User: I want to learn what makes a nanobody better against one target, the TonB C-terminal domain-containing protein from Sunxiuqinia. Here are the sequences.
Target: MLTLNTSSAQNQKEKEETVWLIASELPNFQYKSGSSMYESFALYVQDSLRLPAPECQGKVLVSFVVEKDSTISTVEIRQGLDNCPGYDKEVRRLLQSMPAWTPGKNNGETVRFSMRMPIIFQLKP
Starting nanobody: QVKLQQSGGGLVQPGGSLRLSCAASESIDGLIRMGWYRQAPGNQRELVATILFDGFTAYADSVKGRFTISRDNAKNTVYLQMNNLEPGDTAVYYCNLVAFPFGFRVGDYWGQGTQVTVSS

This is the structural model for those sequences.
């Protein structure tokens, strides 16, 4: 519901702004020789992940907000691993340790953007 | 390598409907962020609709309520249903698929483009 934005909004301090899920320019992340934000993210996870013991397989679904100032906030584990203690904590650690992101933009304006990513754990053969 | 084959574009009158299809050459089940982008002459390519690996969908404001993204994993196909089309929707539409294999290079794939023309 966007219409209720009155002119008196000018008097409010910069409060909770919309978090976008789609924008004209997505946030970007450069890490090592990654050729895209997605490749850079995968390389970062590969380098930074410290697998808890005992090892598990599965998919952890996460989200985090790339803020306008390039920092990360609102790290959430949207779907964790059953019967795998320590994995949610480790995933949270690695996400909170990421280098700065380039914020997304919508029509030239920097926006807060929620990234949603899978992290897949596979046991080595 | 995943290849994306698009179909379903064309010429339509204002108020009409089209459904775009994007068929993947390999399974798209379970790993994937998919999106539809469009680009009109002289404009930047813009993301129109996206569907995430967990089923979450999001739309650009300009198409909300008119466009619906969906997928059929059994057919490895993503769809964009476009209703109540306007001349401003005229563009080349591209599907995009991003695969997230853990520990490996991410696949970022694009379809060949499908022209949609809405003319009065």
């Amino acid at each position: 519901m966007l219409t209720l934005n009155t002119s008196s909004a000018q008097n409010q301090k910069e409060k909770e702004e919309t978090v976008w899920l789609i924008a004209s320019e997505l946030p970007n992340f450069q890490y090592k020789s990654g050729s895209s934000m997605y490749e850079s993210f995968a390389l970062y996870v590969q380098d930074s992940l410290r697998l808890p013991a005992p090892e598990c397989q599965g998919k952890v679904l996460v989200s985090f907000v790339v803020e306008k100032d390039s920092t990360i906030s609102t790290v959430e584990i949207r779907q964790g691993l059953d019967n795998c203690p320590g994995y949610d904590k480790e995933v949270r650690r690695l996400l909170q340790s990421m280098p700065a992101w380039t914020p997304g933009k919508n029509n030239g304006e920097t926006v807060r953007f929620s990234m949603r990513m899978p992290i897949i754990f596979q046991l080595k053969p | 390598q995943v290849k994306l084959q698009q179909s379903g574009g064309g010429l339509v009158q204002p108020g009409g409907s089209l459904r775009l299809s994007c068929a993947a050459s390999e399974s798209i089940d379970g790993l994937i962020r998919m999106g539809w982008y469009r680009q009109a002459p002289g404009n930047q390519r813009e993301l129109v609709a996206t569907i995430l690996f967990d089923g979450f969908t999001a739309y650009a404001d300009s198409v909300k309520g008119r466009f619906t993204i969906s997928r059929d994993n059994a057919k490895n196909t993503v769809y964009l249903q476009m209703n109540n089309l306007e001349p401003g929707d005229t563009a080349v539409y591209y599907c995009n698929l991003v695969a997230f294999p853990f520990g490996f290079r991410v696949g970022d794939y694009w379809g060949q483009g499908t022209q949609v023309t809405v003319s009065s």
How does the starting design sit?

Expert: The model can't settle on a way to place it, so none of its contacts can be trusted yet. Every structure here, and every gain, loss or tie, is a computed estimate and not a measurement. Residues are numbered straight along each chain, not by an antibody scheme. The start is our first running best, and each mutant is compared with whichever design holds that place.

User: The first mutant is Y59L/F100V. Y59 is in CDR2 and F100 in CDR3, and neither has a dependable contact. What do the swaps do?

Expert: Predicted affinity stays about level, so the start remains the running best. Both swaps trade an aromatic ring for a smaller greasy side chain, but the mutant's placement is just as uncertain, so the contacts can't say why nothing moves.

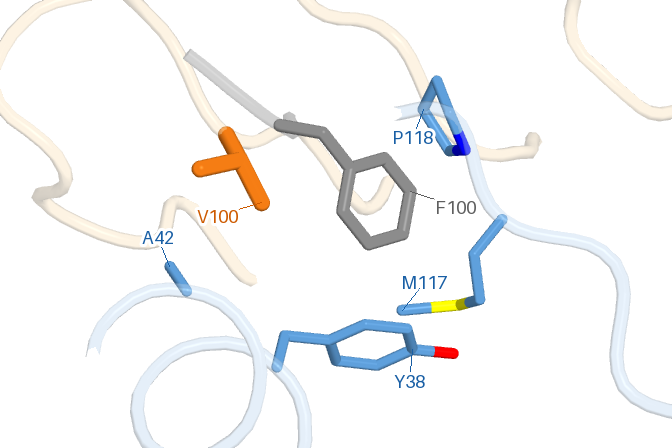
F100V, with the old side chain in gray, the new one in orange and target residues Y38, A42, M117 and P118 in blue. Here and below, any dashes link polar atoms that lie close in one sampled model; the text goes by what most predictions agree on, which may be fewer bonds.

User: Next is D54V/R105K, in CDR2 and CDR3. Again the old residues have no reliable contacts. How does it fare?

Expert: It ranks lower, and the start stays. No trustworthy contacts appear. D54V removes a negative charge while R105K keeps a positive one, so the lost acid is the likelier cause, though the pair can't prove it.

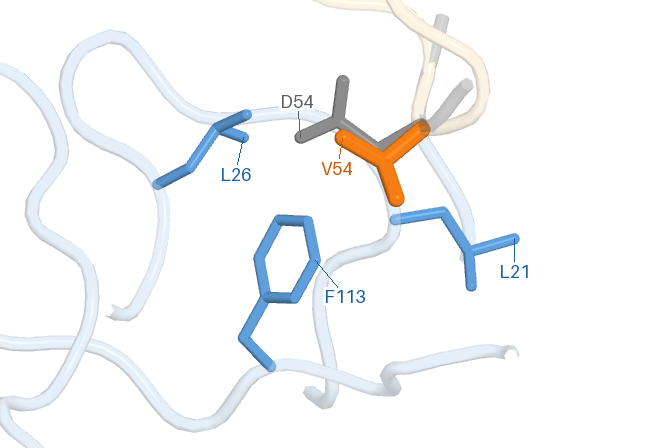
D54V, with the old binder laid onto the new pose, near target residues L21, L26 and F113.

User: What about D54S/F56L? Both are in CDR2, with no settled contacts beforehand.

Expert: The mutant underperforms the start in silico, so neither swap is kept. Its pose is unsettled too. One swap loses a charge and the other an aromatic ring; either loss could matter, and this test doesn't separate them.

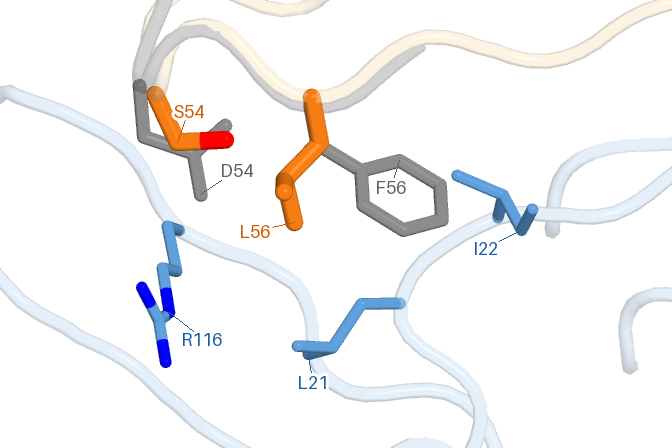
F56L and D54S, with the old binder laid onto the new pose, near target residues L21, I22 and R116.

User: Now L31I/Y59A. L31 is in CDR1 and Y59 in CDR2, still without firm contacts.

Expert: It comes out even with the start, which is kept. L31I only reshapes a greasy side chain, whereas Y59A removes a whole ring. With no clear pose, the modest reading is that position 59 may not carry much of the binding.

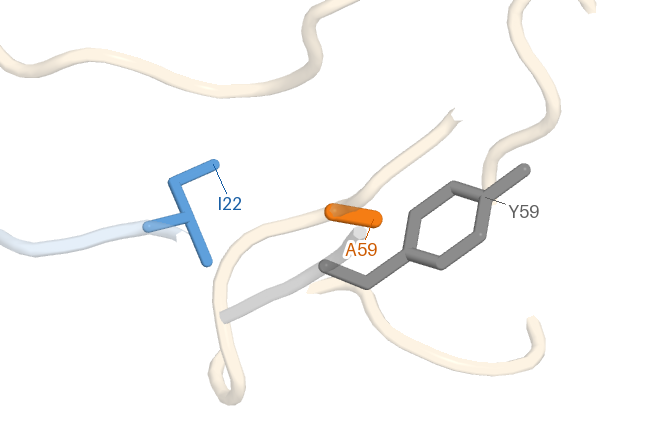
Y59A beside target residue I22.

User: Then F100L/D108K, both in CDR3, and both lacking a defined contact in the start.

Expert: This one comes out behind in the prediction, and the start stays. The model still shows no dependable contacts. D108K reverses a charge, a more drastic change than F100L, so it is a reasonable suspect, but only that.

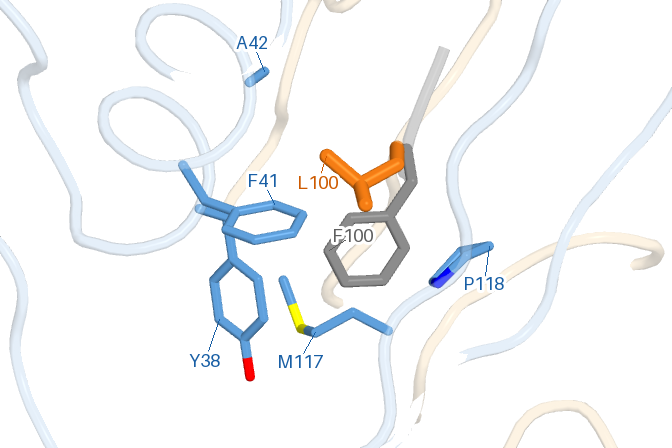
F100L near target residues Y38, F41, A42, M117 and P118.

User: The same two positions again, as F100D/D108E. What happens?

Expert: The mutant ranks higher and becomes the running best, so D100 and E108 are carried forward. The pose is now confident: D100 packs against the target's I120, on a strand, and E108 just reaches S36. An acid beside isoleucine is not an obvious match, so these contacts don't really explain the gain. At 108 the negative charge is kept, unlike in D108K.

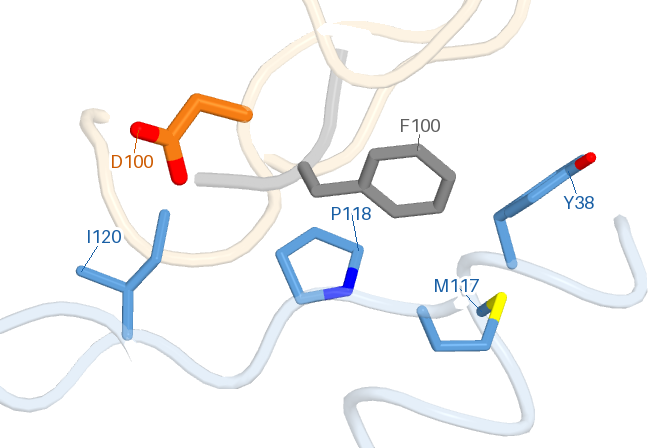
F100D near target residues Y38, M117, P118 and I120.

User: With a pose to work from, try D54N/F56L. D54 packs on the target's L61, and F56 on L21 and R116.

Expert: Predicted affinity falls a long way, and the running best is unchanged. The mutant has no settled pose, so both sets of contacts are lost from view. Asparagine is about the size of aspartate but uncharged, and leucine has no ring; losing the charge, the ring or both probably hurts.

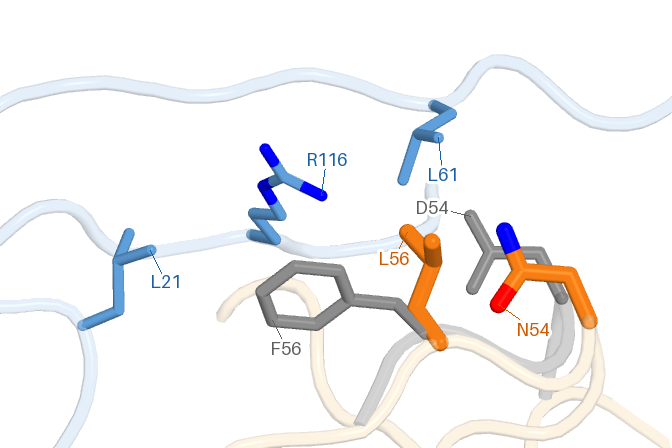
D54N and F56L, laid onto the earlier design's pose, near target residues L21, L61 and R116.

User: How about F102V/E108A in CDR3? F102 packs on I119 and I120, while E108 only grazes S36.

Expert: It ranks lower and is dropped. Neither new residue has a contact we can rely on. Valine is much smaller than phenylalanine, so lost packing at 102 is a plausible reason, though the acid at 108 goes at the same time.

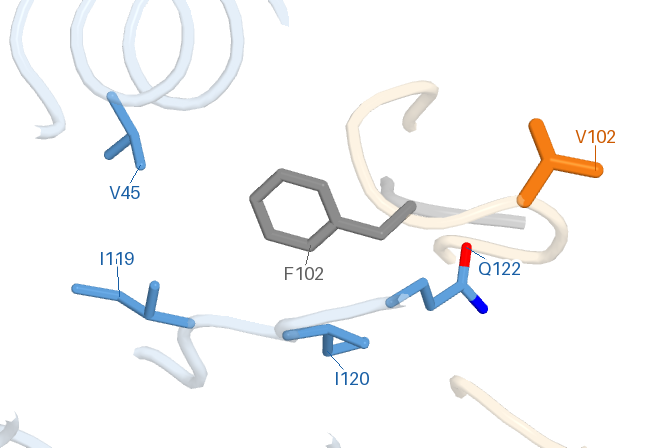
F102V near target residues V45, I119, I120 and Q122.

User: T50D/Y59W changes CDR2. T50 makes no steady contact, and Y59 lightly touches I22.

Expert: The mutant finishes level, so the running best stays. D50 forms a salt bridge with the target's R116, W59 touches I22 as lightly as before, and the pose shifts so that I32 packs on I120 and V106 on A42. The contacts suggest a gain that the ranking doesn't show; the shift may cost as much as it brings.

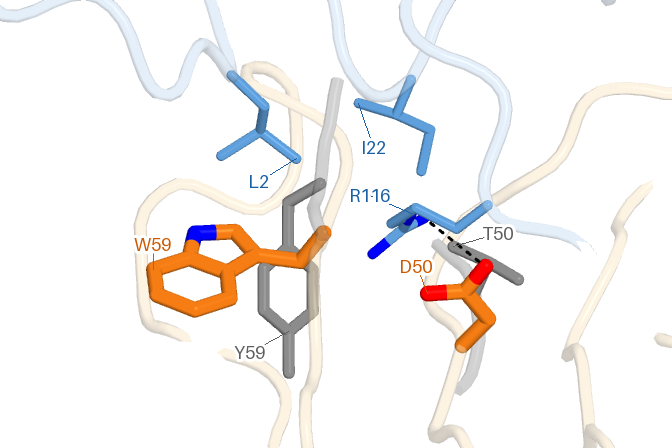
Y59W and T50D near target residues L2, I22 and R116.

User: And D54L/Y59I? D54 packs on L61, and Y59 still only brushes I22.

Expert: The modelled interaction gets far weaker, and neither swap is kept. The pose is lost. Leucine should suit L61 at least as well as an acid does, so packing alone doesn't explain the drop. The missing negative charge at 54 is the better guess, with Y59I not excluded.

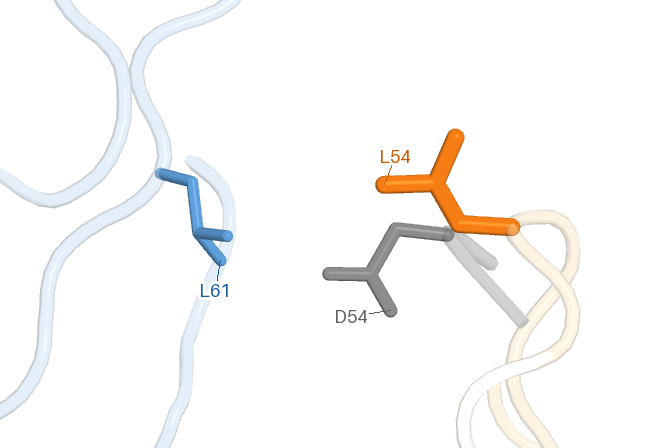
D54L, laid onto the earlier design's pose, near target residue L61.

User: R33T/V98D joins CDR1 and CDR3. R33 hydrogen-bonds to and packs on the target's Y38, and V98 packs on that same tyrosine.

Expert: It falls far behind in the prediction, so the running best holds. No confident contacts remain. Threonine is much shorter than arginine, and aspartate puts a charge where a greasy side chain met an aromatic one. Together they probably weaken the hold on Y38.

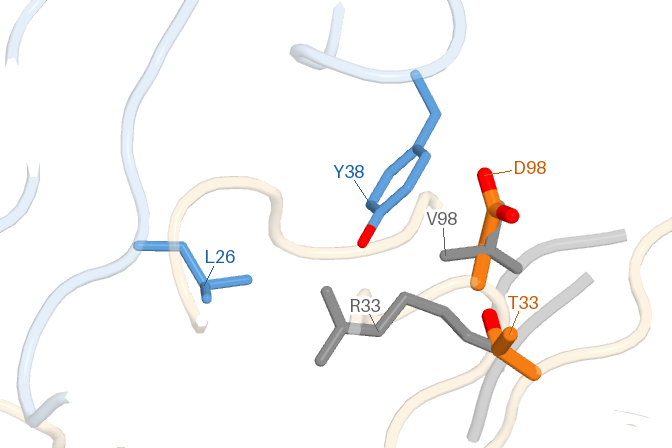
V98D and R33T, laid onto the earlier design's pose, near target residues L26 and Y38.

User: In CDR2, F53R/A58S. F53 packs on K59, L61 and P118; A58 lightly meets L21 and I22.

Expert: This ranks much lower and goes no further. The pose becomes unreliable. F53R looks the more disruptive swap: it gives up a greasy ring and brings a positive charge towards the target's K59, which is also positive. A58S is a small change, but it isn't tested alone.

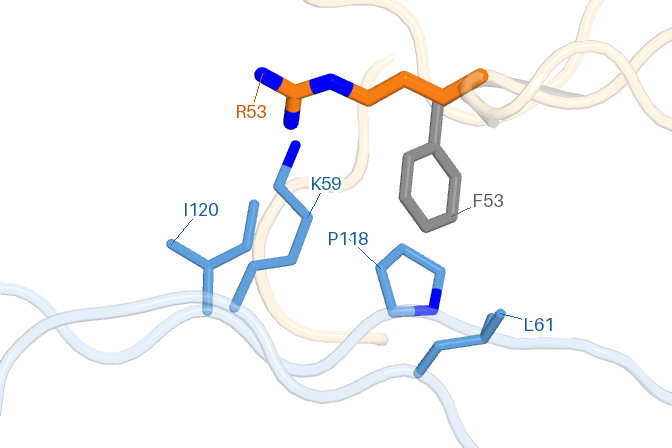
F53R, laid onto the earlier design's pose, near target residues K59, L61, P118 and I120.

User: F56W/F102M next. F56 packs on L21 and R116, and F102 on I119 and I120.

Expert: The mutant underperforms in silico, and the running best stays. Neither replacement has a dependable contact. Methionine is greasy but has no ring, while tryptophan keeps aromaticity in a bulkier form that may not fit. Which swap costs more is unclear.

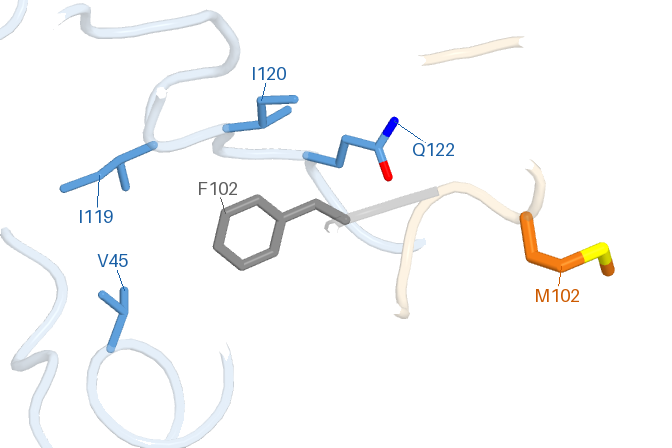
F102M, laid onto the earlier design's pose, near target residues V45, I119, I120 and Q122.

User: What does R33A/F56V do? R33 holds Y38 by packing and a hydrogen bond, and F56 packs on L21 and R116.

Expert: Predicted affinity falls, so both swaps are discarded. The model no longer places the mutant with confidence. Both new side chains are much smaller, so lost contact surface is the simplest explanation.

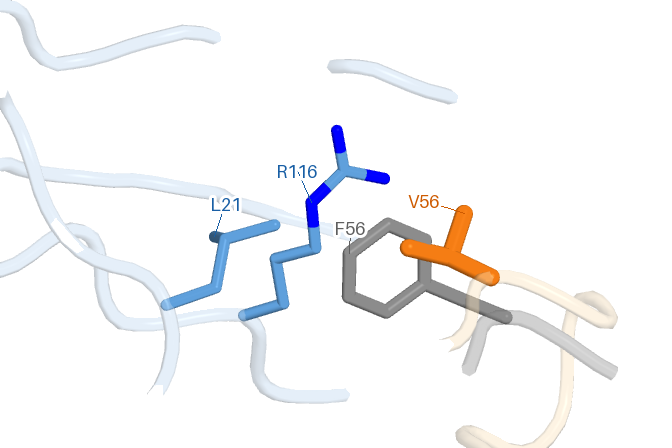
F56V near target residues L21 and R116.

User: R33N/D100F puts the starting residue back at 100. R33 still binds Y38, and D100 packs on I120. The outcome?

Expert: It ranks far higher and becomes the running best, carrying N33 and F100 forward with E108. N33 now barely meets Y38, but F100 packs on Y38 and P118. The pose shifts: L31 gains packing on K59, P118 and I120, while I32 gives up P118. An aromatic ring suits this greasy patch better than an acid, which probably helps, though R33N may contribute too.

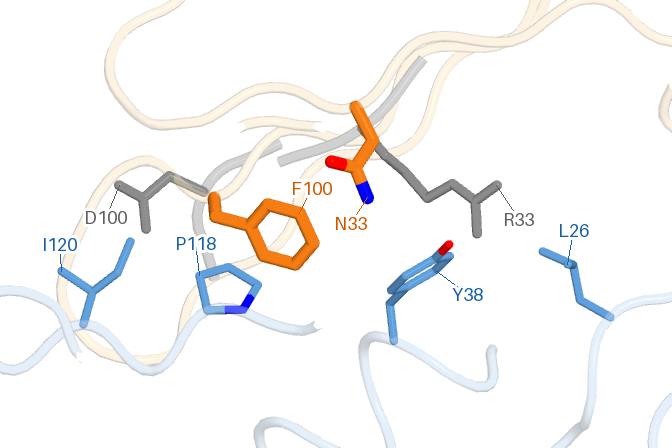
D100F and R33N near target residues L26, Y38, P118 and I120.

User: Now F102Q/G103I in CDR3. In this pose F102 packs on K124 and P125, and G103's backbone hydrogen-bonds with the backbone of Q122.

Expert: The mutant ranks lower, and the running best is kept. I103 preserves the backbone bond and adds packing on I120, F121 and L123, yet Q102 has only loose contacts from I120 to P125. The polar, ringless glutamine may cost more than the isoleucine adds.

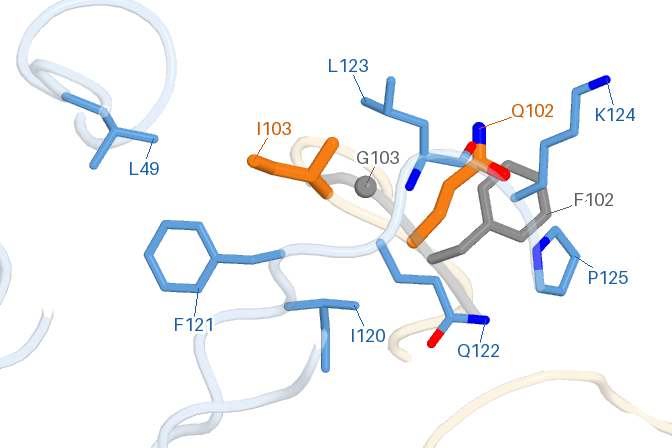
G103I and F102Q near target residues L49, I120, F121, Q122, L123, K124 and P125.

User: A58E/F102D, then. A58 packs on I22, and F102 on K124 and P125.

Expert: It comes out behind, and neither swap is kept. E58 packs on L21 and I22, but D102 only skims I120 and Q122. G103 loses its backbone bond to Q122, and F104 its packing on V45 and L49. Swapping a large ring for a small acid probably loosens this end of CDR3.

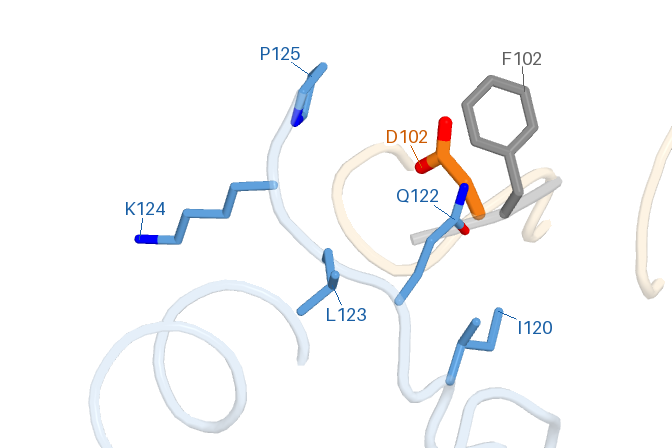
F102D near target residues I120, Q122, L123, K124 and P125.

User: Last, P101S/F102Y. P101 has no steady contact, and F102 packs on K124 and P125.

Expert: This mutant outperforms the running best in silico and replaces it. S101 makes a faint contact with I120, while Y102 packs on Q122, L123, K124 and P125. Tyrosine keeps the ring and adds a polar group, which may suit this mixed stretch, though P101S could share the credit.

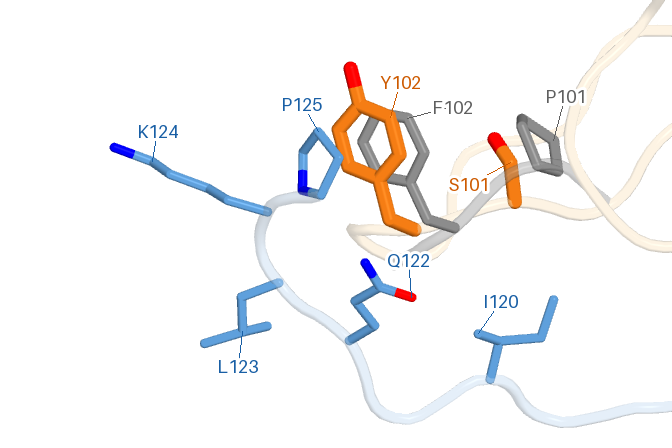
F102Y and P101S near target residues I120, Q122, L123, K124 and P125.

User: So which design is best overall, and what does this target want from a binder?

Expert: The last mutant is the overall best, predicted to be far better than the start, with a confident pose. It differs by R33N, P101S, F102Y and D108E.
Final nanobody: QVKLQQSGGGLVQPGGSLRLSCAASESIDGLINMGWYRQAPGNQRELVATILFDGFTAYADSVKGRFTISRDNAKNTVYLQMNNLEPGDTAVYYCNLVAFSYGFRVGEYWGQGTQVTVSS

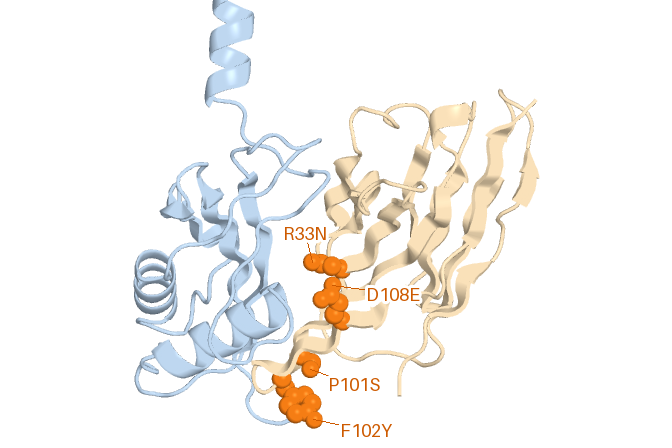
The whole final complex, with the target in pale blue, the binder in pale orange and the side chains that differ from the start as orange spheres.

The predictions favor a greasy, ring-rich binding face with a few well-placed polar groups. In CDR2, F53 packs on the target's L61, M117 and P118, and F56 on L21 and R116. Keep those rings: arginine at 53 and leucine, valine or tryptophan at 56 all come with losses. Between them, D54 forms a salt bridge with R116 in the final pose, and all four uncharged replacements rank lower, though always beside another swap.

In CDR3, F100 covers Y38, M117 and P118, and position 102 wants a ring along Q122 to P125: valine, methionine, glutamine and aspartate all accompany losses, tyrosine a gain. F104 fills the space by V45, Q46 and L49, and V98 and V106 pack on Y38, where a charge at 98 looks risky. G103 adds a backbone bond to Q122. In CDR1, L31 lies on K59, P118 and I120.

Other lessons are looser. Asparagine at 33 arrives with a large gain, but together with F100. An acid at 108 seems safer than lysine or alanine, yet its contacts don't show why. Position 59 looks forgiving, since leucine, alanine and tryptophan all leave the ranking level; isoleucine fails only alongside D54L. What to avoid, above all, is giving up the aromatic side chains at 53, 56 and 102 or the negative charge at 54.